# Fitting a minibinder to a Moraxella protein

The binder in this tutorial covers a surface made mostly of loops, with some strand residues, on an ACP-like domain-containing protein from Moraxella. That surface includes a hydrophobic stretch near the N-terminus and a loop rich in acidic side chains.

Target sequence: MKALKTIAPVLALGLAFAGTAHAQTMDARQADATATKVRQVTYQCNAGGRVTVNFGFNKHNLPTFAEARLGGKTRFLPINLAESDSMDTNFGDENSWNISTDALTLSNYHKSSLMVQDSDANIAYKNCRVVSTKRIKG

Starting minibinder, 94 residues: EEELFKEADKILEDIDKDDESLGYTEEEKKKYKEEKKKAKKSKKKPKKPKKIITLEIILNYKGKTYIIKLEFNGNMDALYPQMEEALKEIIKLN

Co-folded model of the target and the binder:
Amino acid sequence: MKALKTIAPVLALGLAFAGTAHAQTMDARQADATATKVRQVTYQCNAGGRVTVNFGFNKHNLPTFAEARLGGKTRFLPINLAESDSMDTNFGDENSWNISTDALTLSNYHKSSLMVQDSDANIAYKNCRVVSTKRIKG
Amino acid sequence: EEELFKEADKILEDIDKDDESLGYTEEEKKKYKEEKKKAKKSKKKPKKPKKIITLEIILNYKGKTYIIKLEFNGNMDALYPQMEEALKEIIKLN
């Protein structure tokens, strides 16, 4: 007997399984195209100093990307869906520049933490606090 | 078809409201935060244990019943793409 907890409004007998998404990071075009809101956050960090990050959020007020000038280049980092959970949000993958925040939403971005790793997994920015924010879009 | 996607969005929003019992315990959260504090003096980001559960959503479409299986790690961002792909497949079958 299989007892599953999630209640749907309809009960029935036919079974069909639909696709599984397991991408580690969202496609960059999708992350950009679905972002209806963008917020810029400037941090002061005990390691790395000052850094400014643009976060994109979709129609559900959930994050899709982080964009920042890192290592002399502007880097667009889509959300890493596989590594983001209820404890933190991750942008980019571990083999490239990547950004970690608290579990980020449109309601808490103004006070979320930040950690940035370079492509060699060295921490470039840490112990960061927000010093200003700016609405860019939406 | 658009009504199906709207129904699915409502289901996921309800899951979001009820998902506080899914994911990490307060003890696990506290332990991870302490490890992050220790990592502030190291060059490596701490790793957290991964938790993934399967959610099953039952939908009726054109007289047939479908069970959609979603992998949930506590982040709603991962659910919406999975649901969208599942709904596209259901539509394609009909």
């Amino acid at each position: 007997m299989k007892a599953l907890k999630t209640i749907a409004p309809v009960l029935a007998l036919g079974l069909a399984f639909a696709g599984t998404a397991h991408a580690q990071t969202m496609d960059a075009r999708q992350a950009d195209a679905t972002a209806t809101k963008v917020r810029q956050v400037t941090y002061q960090c005990n390691a790395g100093g000052r850094v400014t990050v643009n976060f994109g959020f979709n129609k559900h007020n959930l994050p899709t990307f982080a964009e920042a000038r890192l290592g002399g280049k502007t880097r667009f980092l889509p959300i890493n869906l596989a590594e983001s959970d209820s404890m933190d949000t991750n942008f980019g993958d571990e083999n490239s520049w990547n950004i970690s925040t608290d579990a980020l939403t449109l309601s808490n971005y103004h006070k979320s933490s930040l950690m940035v790793q370079d492509s060699d997994a060295n921490i470039a920015y840490k112990n960061c606090r927000v010093v200003s924010t700016k609405r860019i879009k939406g | 078809e658009e009504e199906l996607f709207k129904e699915a969005d409502k289901i996921l929003e309800d899951i979001d409201k009820d998902d506080e019992s899914l994911g990490y315990t307060e003890e696990e959260k506290k332990k991870y935060k302490e490890e992050k504090k220790k990592a502030k003096k190291s060059k490596k980001k701490p790793k957290k244990p991964k938790k993934i559960i399967t959610l099953e959503i039952i939908l009726n479409y054109k007289g047939k019943t479908y069970i959609i299986k979603l992998e949930f790690n506590g982040n709603m961002d991962a659910l919406y793409p999975q649901m969208e792909e599942a709904l596209k497949e259901i539509i394609k079958l009909n």

All structures and binding outcomes here come from computation, and none has been measured. In each round, a script mutates the incumbent, the best binder so far.

## Round 1

Problem: What does Lys47Ser + Tyr66Phe do by removing a loop charge and a strand 2 hydroxyl?

Solution: The prediction hardly moves, so the starting design remains the incumbent. Neither version has a reliable placement on the target, leaving no contacts to compare.

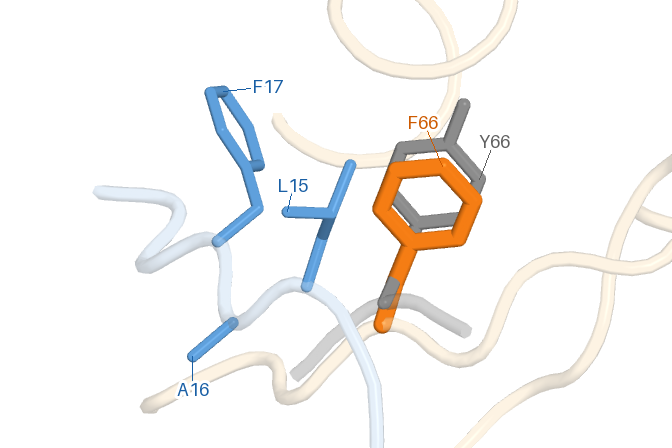
Tyr66Phe, with the old side chain gray, the new one orange, and target Leu15, Ala16 and Phe17 blue. Here and below, any dashes link polar atoms that lie close in one sampled model; some don't hold up in repeat predictions, and the text doesn't count them.

## Round 2

Problem: How does Ala8Gly, in helix 1, fare?

Solution: It is predicted to be neutral and is dropped. Glycine generally loosens helices, but the binder lacks a settled position with either residue.

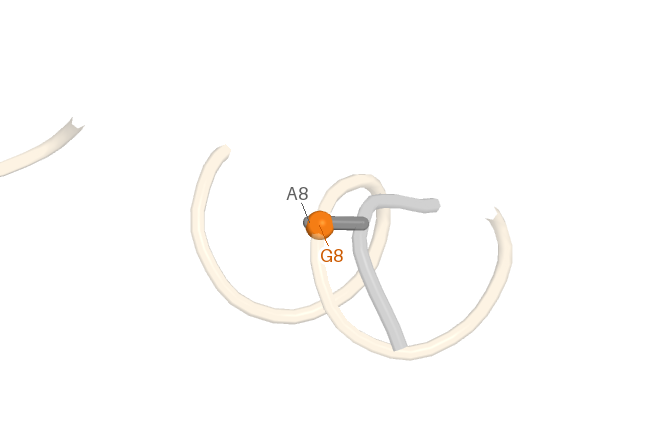
Ala8Gly, with no target residue near enough to draw.

## Round 3

Problem: What follows from reversing a strand 2 charge with Glu71Arg?

Solution: Predicted stability stays about level, and the incumbent stands. Neither charge yields a well-defined interface.

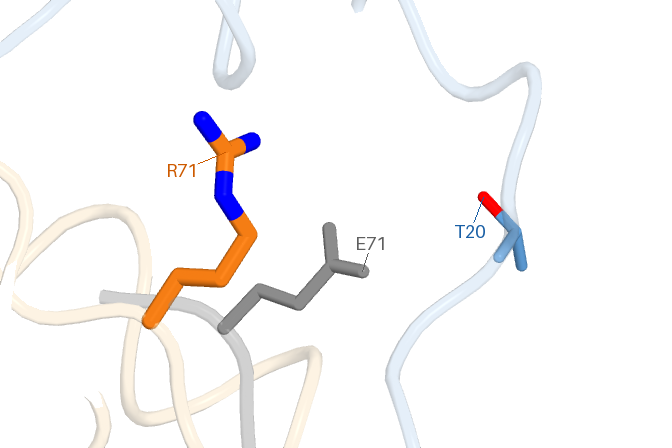
Glu71Arg beside target Thr20.

## Round 4

Problem: What about Glu71Tyr + Glu89Asp, which puts a ring on strand 2 and shortens an acid in helix 3?

Solution: The pair is a predicted loss and is discarded. With neither design docked convincingly, contacts cannot explain why.

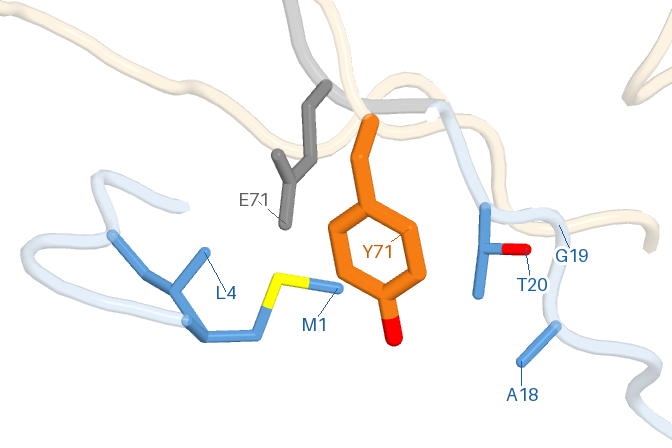
Glu71Tyr with target Met1, Leu4, Ala18, Gly19 and Thr20.

## Round 5

Problem: Lys40Asp + Met76Arg reverses a loop charge and adds a positive charge to helix 3. What happens?

Solution: It is predicted to stabilize the complex and becomes the incumbent. The previously unplaced binder now takes a definite position. Its Arg76 rests against target Leu62, plausibly using the hydrocarbon part of its side chain, while its Asp40 grazes target Ile123 and Lys126. An acid may suit that lysine's neighborhood better than another lysine does, but neither mutation can be credited alone.

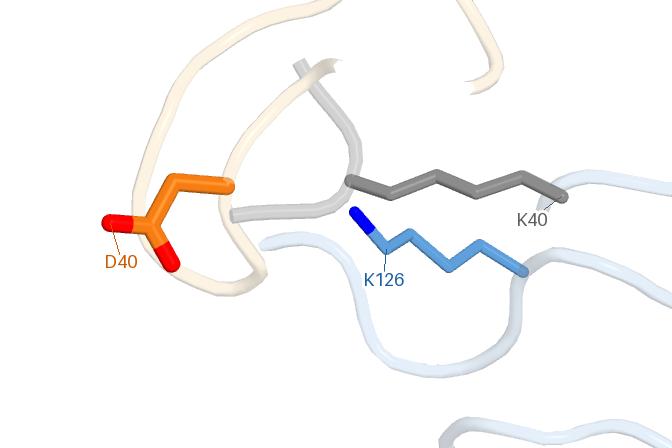
Lys40Asp near target Lys126, with the old binder superimposed on the new pose.

## Round 6

Problem: How does strand 2 respond when Lys69Tyr + Glu71Leu replaces two charges with more hydrophobic groups?

Solution: A predicted loss leaves the incumbent in place. Binder Lys69 lies against target Ala16 and binder Glu71 hydrogen-bonds to target His22, whereas the tyrosine only brushes target Leu15 and Phe17, and the leucine target Ala21. Binder Lys48 gains packing with target Asp88, but binder Thr65 loses target Leu11. The new side chains may bury too little surface to compensate.

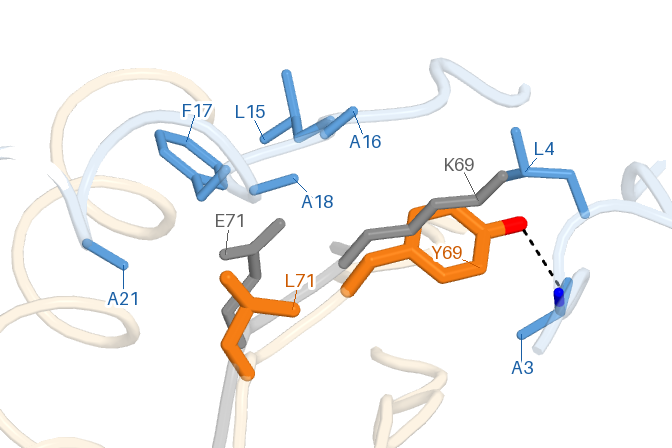
Lys69Tyr + Glu71Leu among target residues including Leu15, Ala16, Phe17 and Ala21.

## Round 7

Problem: What is the effect of Lys45Glu + Tyr66Glu, placing acids in a loop and strand 2?

Solution: It is predicted to destabilize the complex severely and is rejected. In the incumbent, Lys45 hydrogen-bonds to target Asn90 and leans on target Met115, while Tyr66 covers target Leu15. The variant has no dependable docking position. Repulsion from nearby target acids and lost hydrophobic cover are both plausible causes.

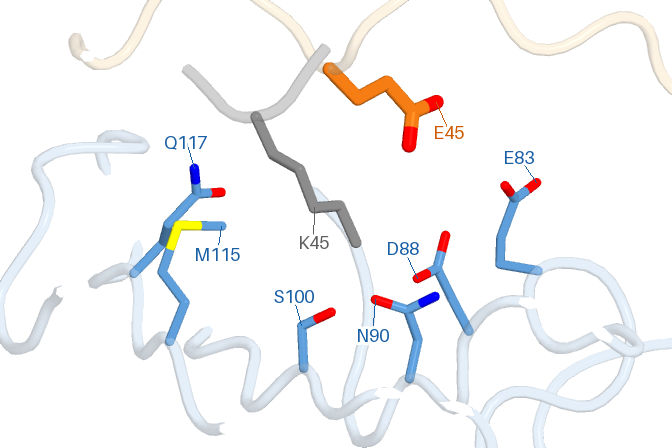
Lys45Glu with target Glu83, Asp88, Asn90, Ser100, Met115 and Gln117.

## Round 8

Problem: Lys33Arg + Asp40Lys swaps bases in helix 2 and restores the original loop lysine. Which way does the prediction go?

Solution: The result is a predicted loss, and neither mutation is kept. The incumbent's Lys33 forms a salt bridge with target Asp102, and its Asp40 skims target Ile123 and Lys126. The variant can no longer be placed reliably. Like charges near target Lys126 could contribute, as could the bulkier arginine.

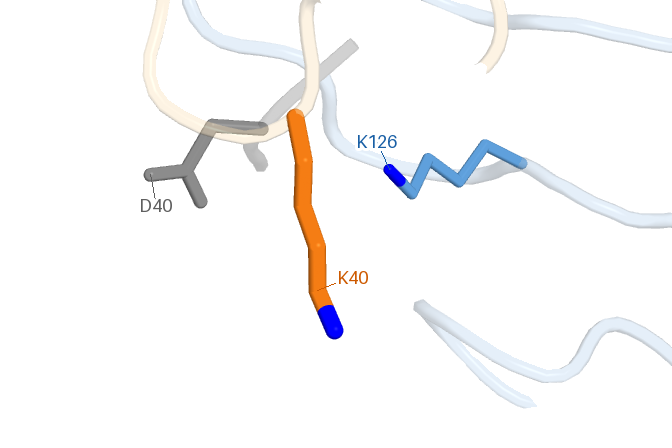
Asp40Lys near target Lys126, with the variant superimposed on the earlier design's pose.

## Round 9

Problem: What comes of Glu28Phe + Gln82Glu, in helices 2 and 3 respectively?

Solution: A large predicted loss rules the pair out. Binder Glu28 has only a glancing contact with target Met87, and binder Gln82 sits against target Gly19; after mutation, the binding position is uncertain. Charging a packed glutamine site may be costly, though the phenylalanine could also be responsible.

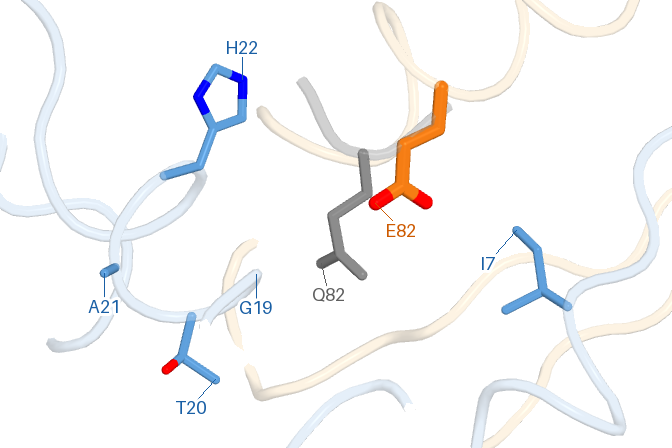
Gln82Glu with target Ile7, Gly19, Thr20, Ala21 and His22.

## Round 10

Problem: How does Asp77Thr, exchanging an acid for a neutral, branched side chain in helix 3, affect the complex?

Solution: This single mutation is a predicted gain and is carried forward. The aspartate lies against target Leu62, whereas threonine hydrogen-bonds to the backbone of target Pro63 and nestles against target Ile79 and Leu81. Its hydroxyl and methyl groups seem to suit a hydrophobic patch edged by available backbone. The gain comes even though binder Thr65 and Lys69 lose their packing with target Leu11 and Ala16.

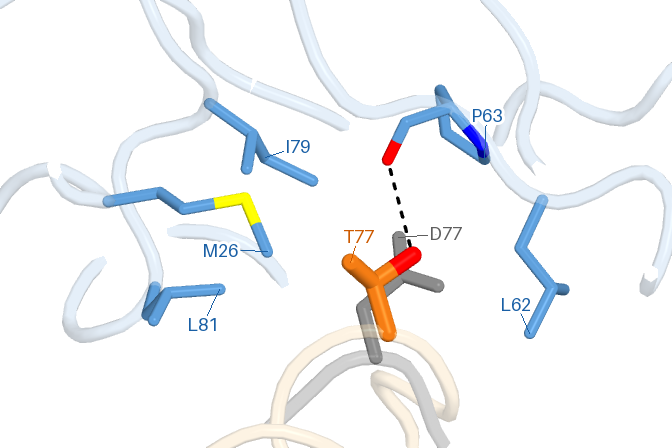
Asp77Thr with target Met26, Leu62, Pro63, Ile79 and Leu81.

## Round 11

Problem: What does Glu7Asp + Glu13Leu do by shortening one helix 1 acid and removing another?

Solution: It is predicted to destabilize the complex, so the incumbent stays. Binder position 7, previously without a steady partner, reaches target Met1, but position 13 gives up its hydrogen bond and packing with target His60. Binder Tyr24 and Lys45 gain packing with target Asp85 and Gln117, and a backbone hydrogen bond to target Lys126 shifts from binder Ala39 to Asp40. Losing the histidine contact may outweigh these additions.

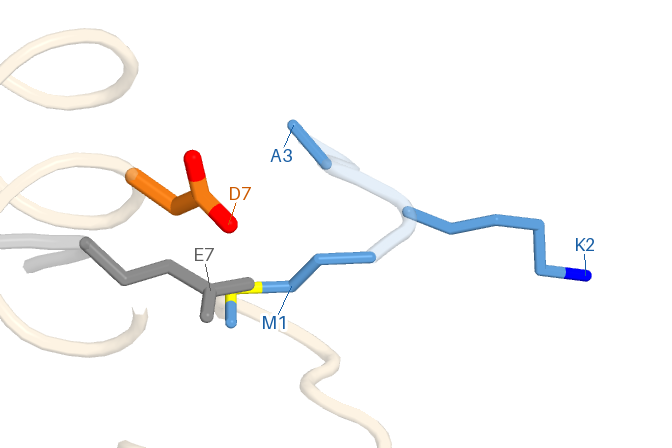
Glu7Asp beside target Met1, Lys2 and Ala3.

## Round 12

Problem: Lys69Thr + Pro81Leu shortens a strand 2 side chain and replaces a helix 3 proline. What results?

Solution: The pair brings a predicted gain and gives a new incumbent. The binder's new leucine keeps proline's contact with target Met26 and also reaches the target's own Leu81. Binder position 69 trades faint contacts with target Ala16 and Ala18 for one with target Phe17, against which binder Ala86 now packs. Wider hydrophobic contact and threonine's preference for strands could both help, but their effects are not separated.

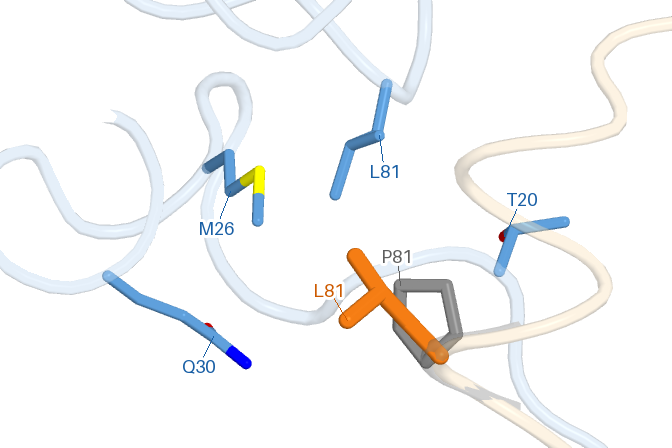
Binder Pro81Leu with target Thr20, Met26, Gln30 and Leu81.

## Round 13

Problem: What happens when Leu22Gln makes a loop residue polar?

Solution: Glutamine is predicted to destabilize the complex and is not adopted. It packs against target Ser86, which leucine scarcely reaches, so the contacts do not explain the loss.

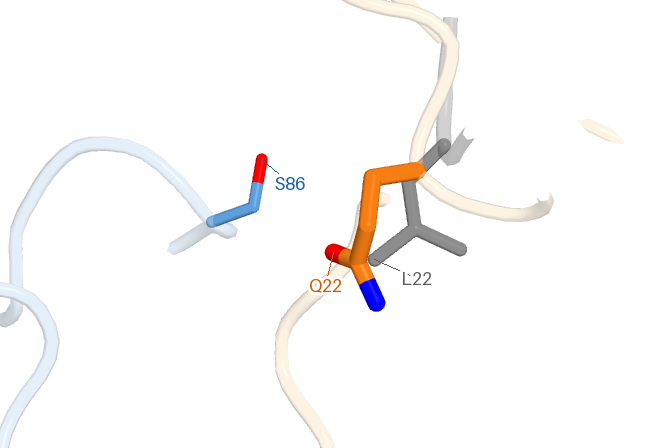
Leu22Gln beside target Ser86.

## Round 14

Problem: How does Asp18Glu + Asp40Lys fare, lengthening a helix 1 acid and reversing a loop charge?

Solution: This is a predicted loss, and the incumbent holds. Binder position 18 loses its slight contact with target Lys5, while position 40 still grazes target Ile123 but no longer Lys126. Binder Lys36 lets go of target Ser100 and Met115, and binder Lys48 of the backbone of target Glu83. New contacts from binder Thr69 to target Ala16 and binder Asn73 to the backbone of target Leu81 apparently do not compensate. Lysine at 40 is again suspect, though never tested alone.

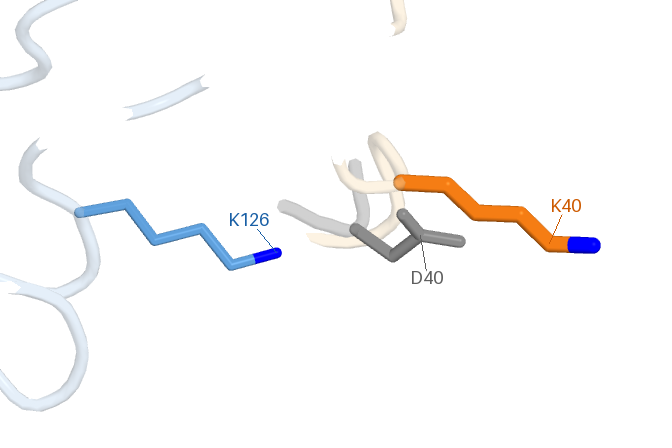
Asp40Lys beside target Lys126.

## Round 15

Problem: What does trimming a carbon from strand 1 with Ile57Val do?

Solution: Predicted stability is essentially unchanged, and isoleucine stays. Neither side chain contacts the target steadily. Binder Lys36 loses its packing with target Met115, suggesting that this contact alone matters little.

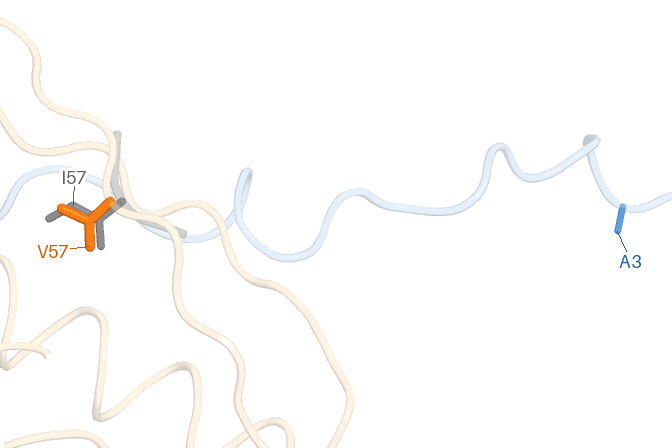
Ile57Val with target Ala3.

## Round 16

Problem: What follows when Lys45Gln + Lys50Ile neutralizes two loop lysines?

Solution: The pair is predicted to destabilize the complex and is set aside. Binder Gln45 keeps the contact with target Met115 and hydrogen-bonds to target Ser100 instead of Asn90, while binder Ile50 forfeits the salt bridge to target Glu83. Binder Tyr24 also loses its hydrogen bond to target Asp85, and binder Lys36 its contacts with target Ser100 and Met115. Positive charge probably matters opposite this acidic loop.

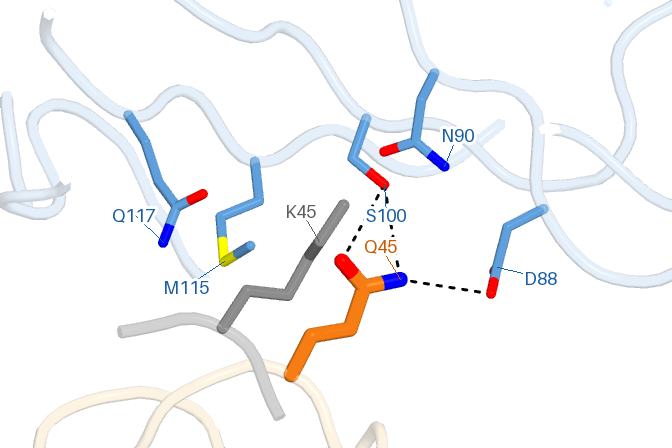
Lys45Gln with target Asp88, Asn90, Ser100, Met115 and Gln117.

## What this target wants from a binder

The best design is the incumbent from round 12, carrying Lys40Asp + Lys69Thr + Met76Arg + Asp77Thr + Pro81Leu. It is a large predicted gain over the start, with a confidently modelled interface.

Final sequence: EEELFKEADKILEDIDKDDESLGYTEEEKKKYKEEKKKADKSKKKPKKPKKIITLEIILNYKGKTYIITLEFNGNRTALYLQMEEALKEIIKLN

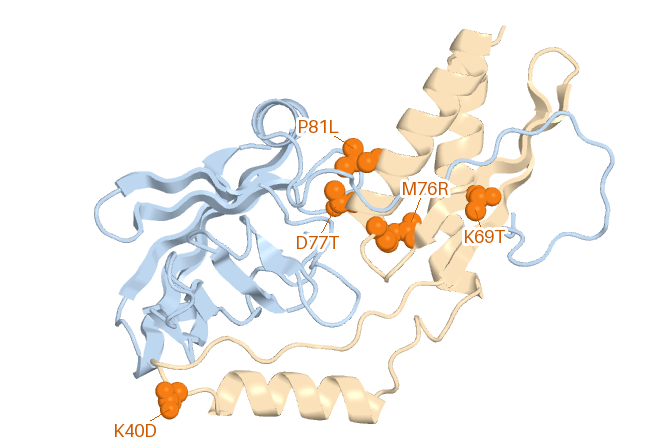
The final complex, with the target pale blue, the binder pale orange, and side chains that differ from the start as orange spheres.

The predictions favor a helix 3 that covers target Met26, Leu62, Ile79 and Leu81, using binder Arg76, Thr77, Ala78, Tyr80 and Leu81. The clearest preference is for threonine over aspartate at 77, the only gain traced to one mutation: a small, neutral side chain that both packs and hydrogen-bonds. Binder Tyr66, Ile67, Ile68, Ala86 and Leu93 add nonpolar cover for target Ala12, Leu15 and Phe17, while binder Thr65 pairs backbones with target Leu13.

Opposite target Glu83, Asp85 and Asp88, the predictions favor bases and hydrogen-bond donors. Binder Lys36, Lys48 and Lys50 supply salt bridges, binder Tyr24 and Tyr32 add hydrogen bonds while covering target Met87, and binder Lys45 reaches target Asn90.

The changes to avoid are less certain, since most come in pairs. The predictions disfavor designs that restore lysine at binder position 40, remove the positive charges at 45 and 50, put acids at the packed positions 66 and 82, or trade the glutamates at 13 and 71 for leucines that find little to touch.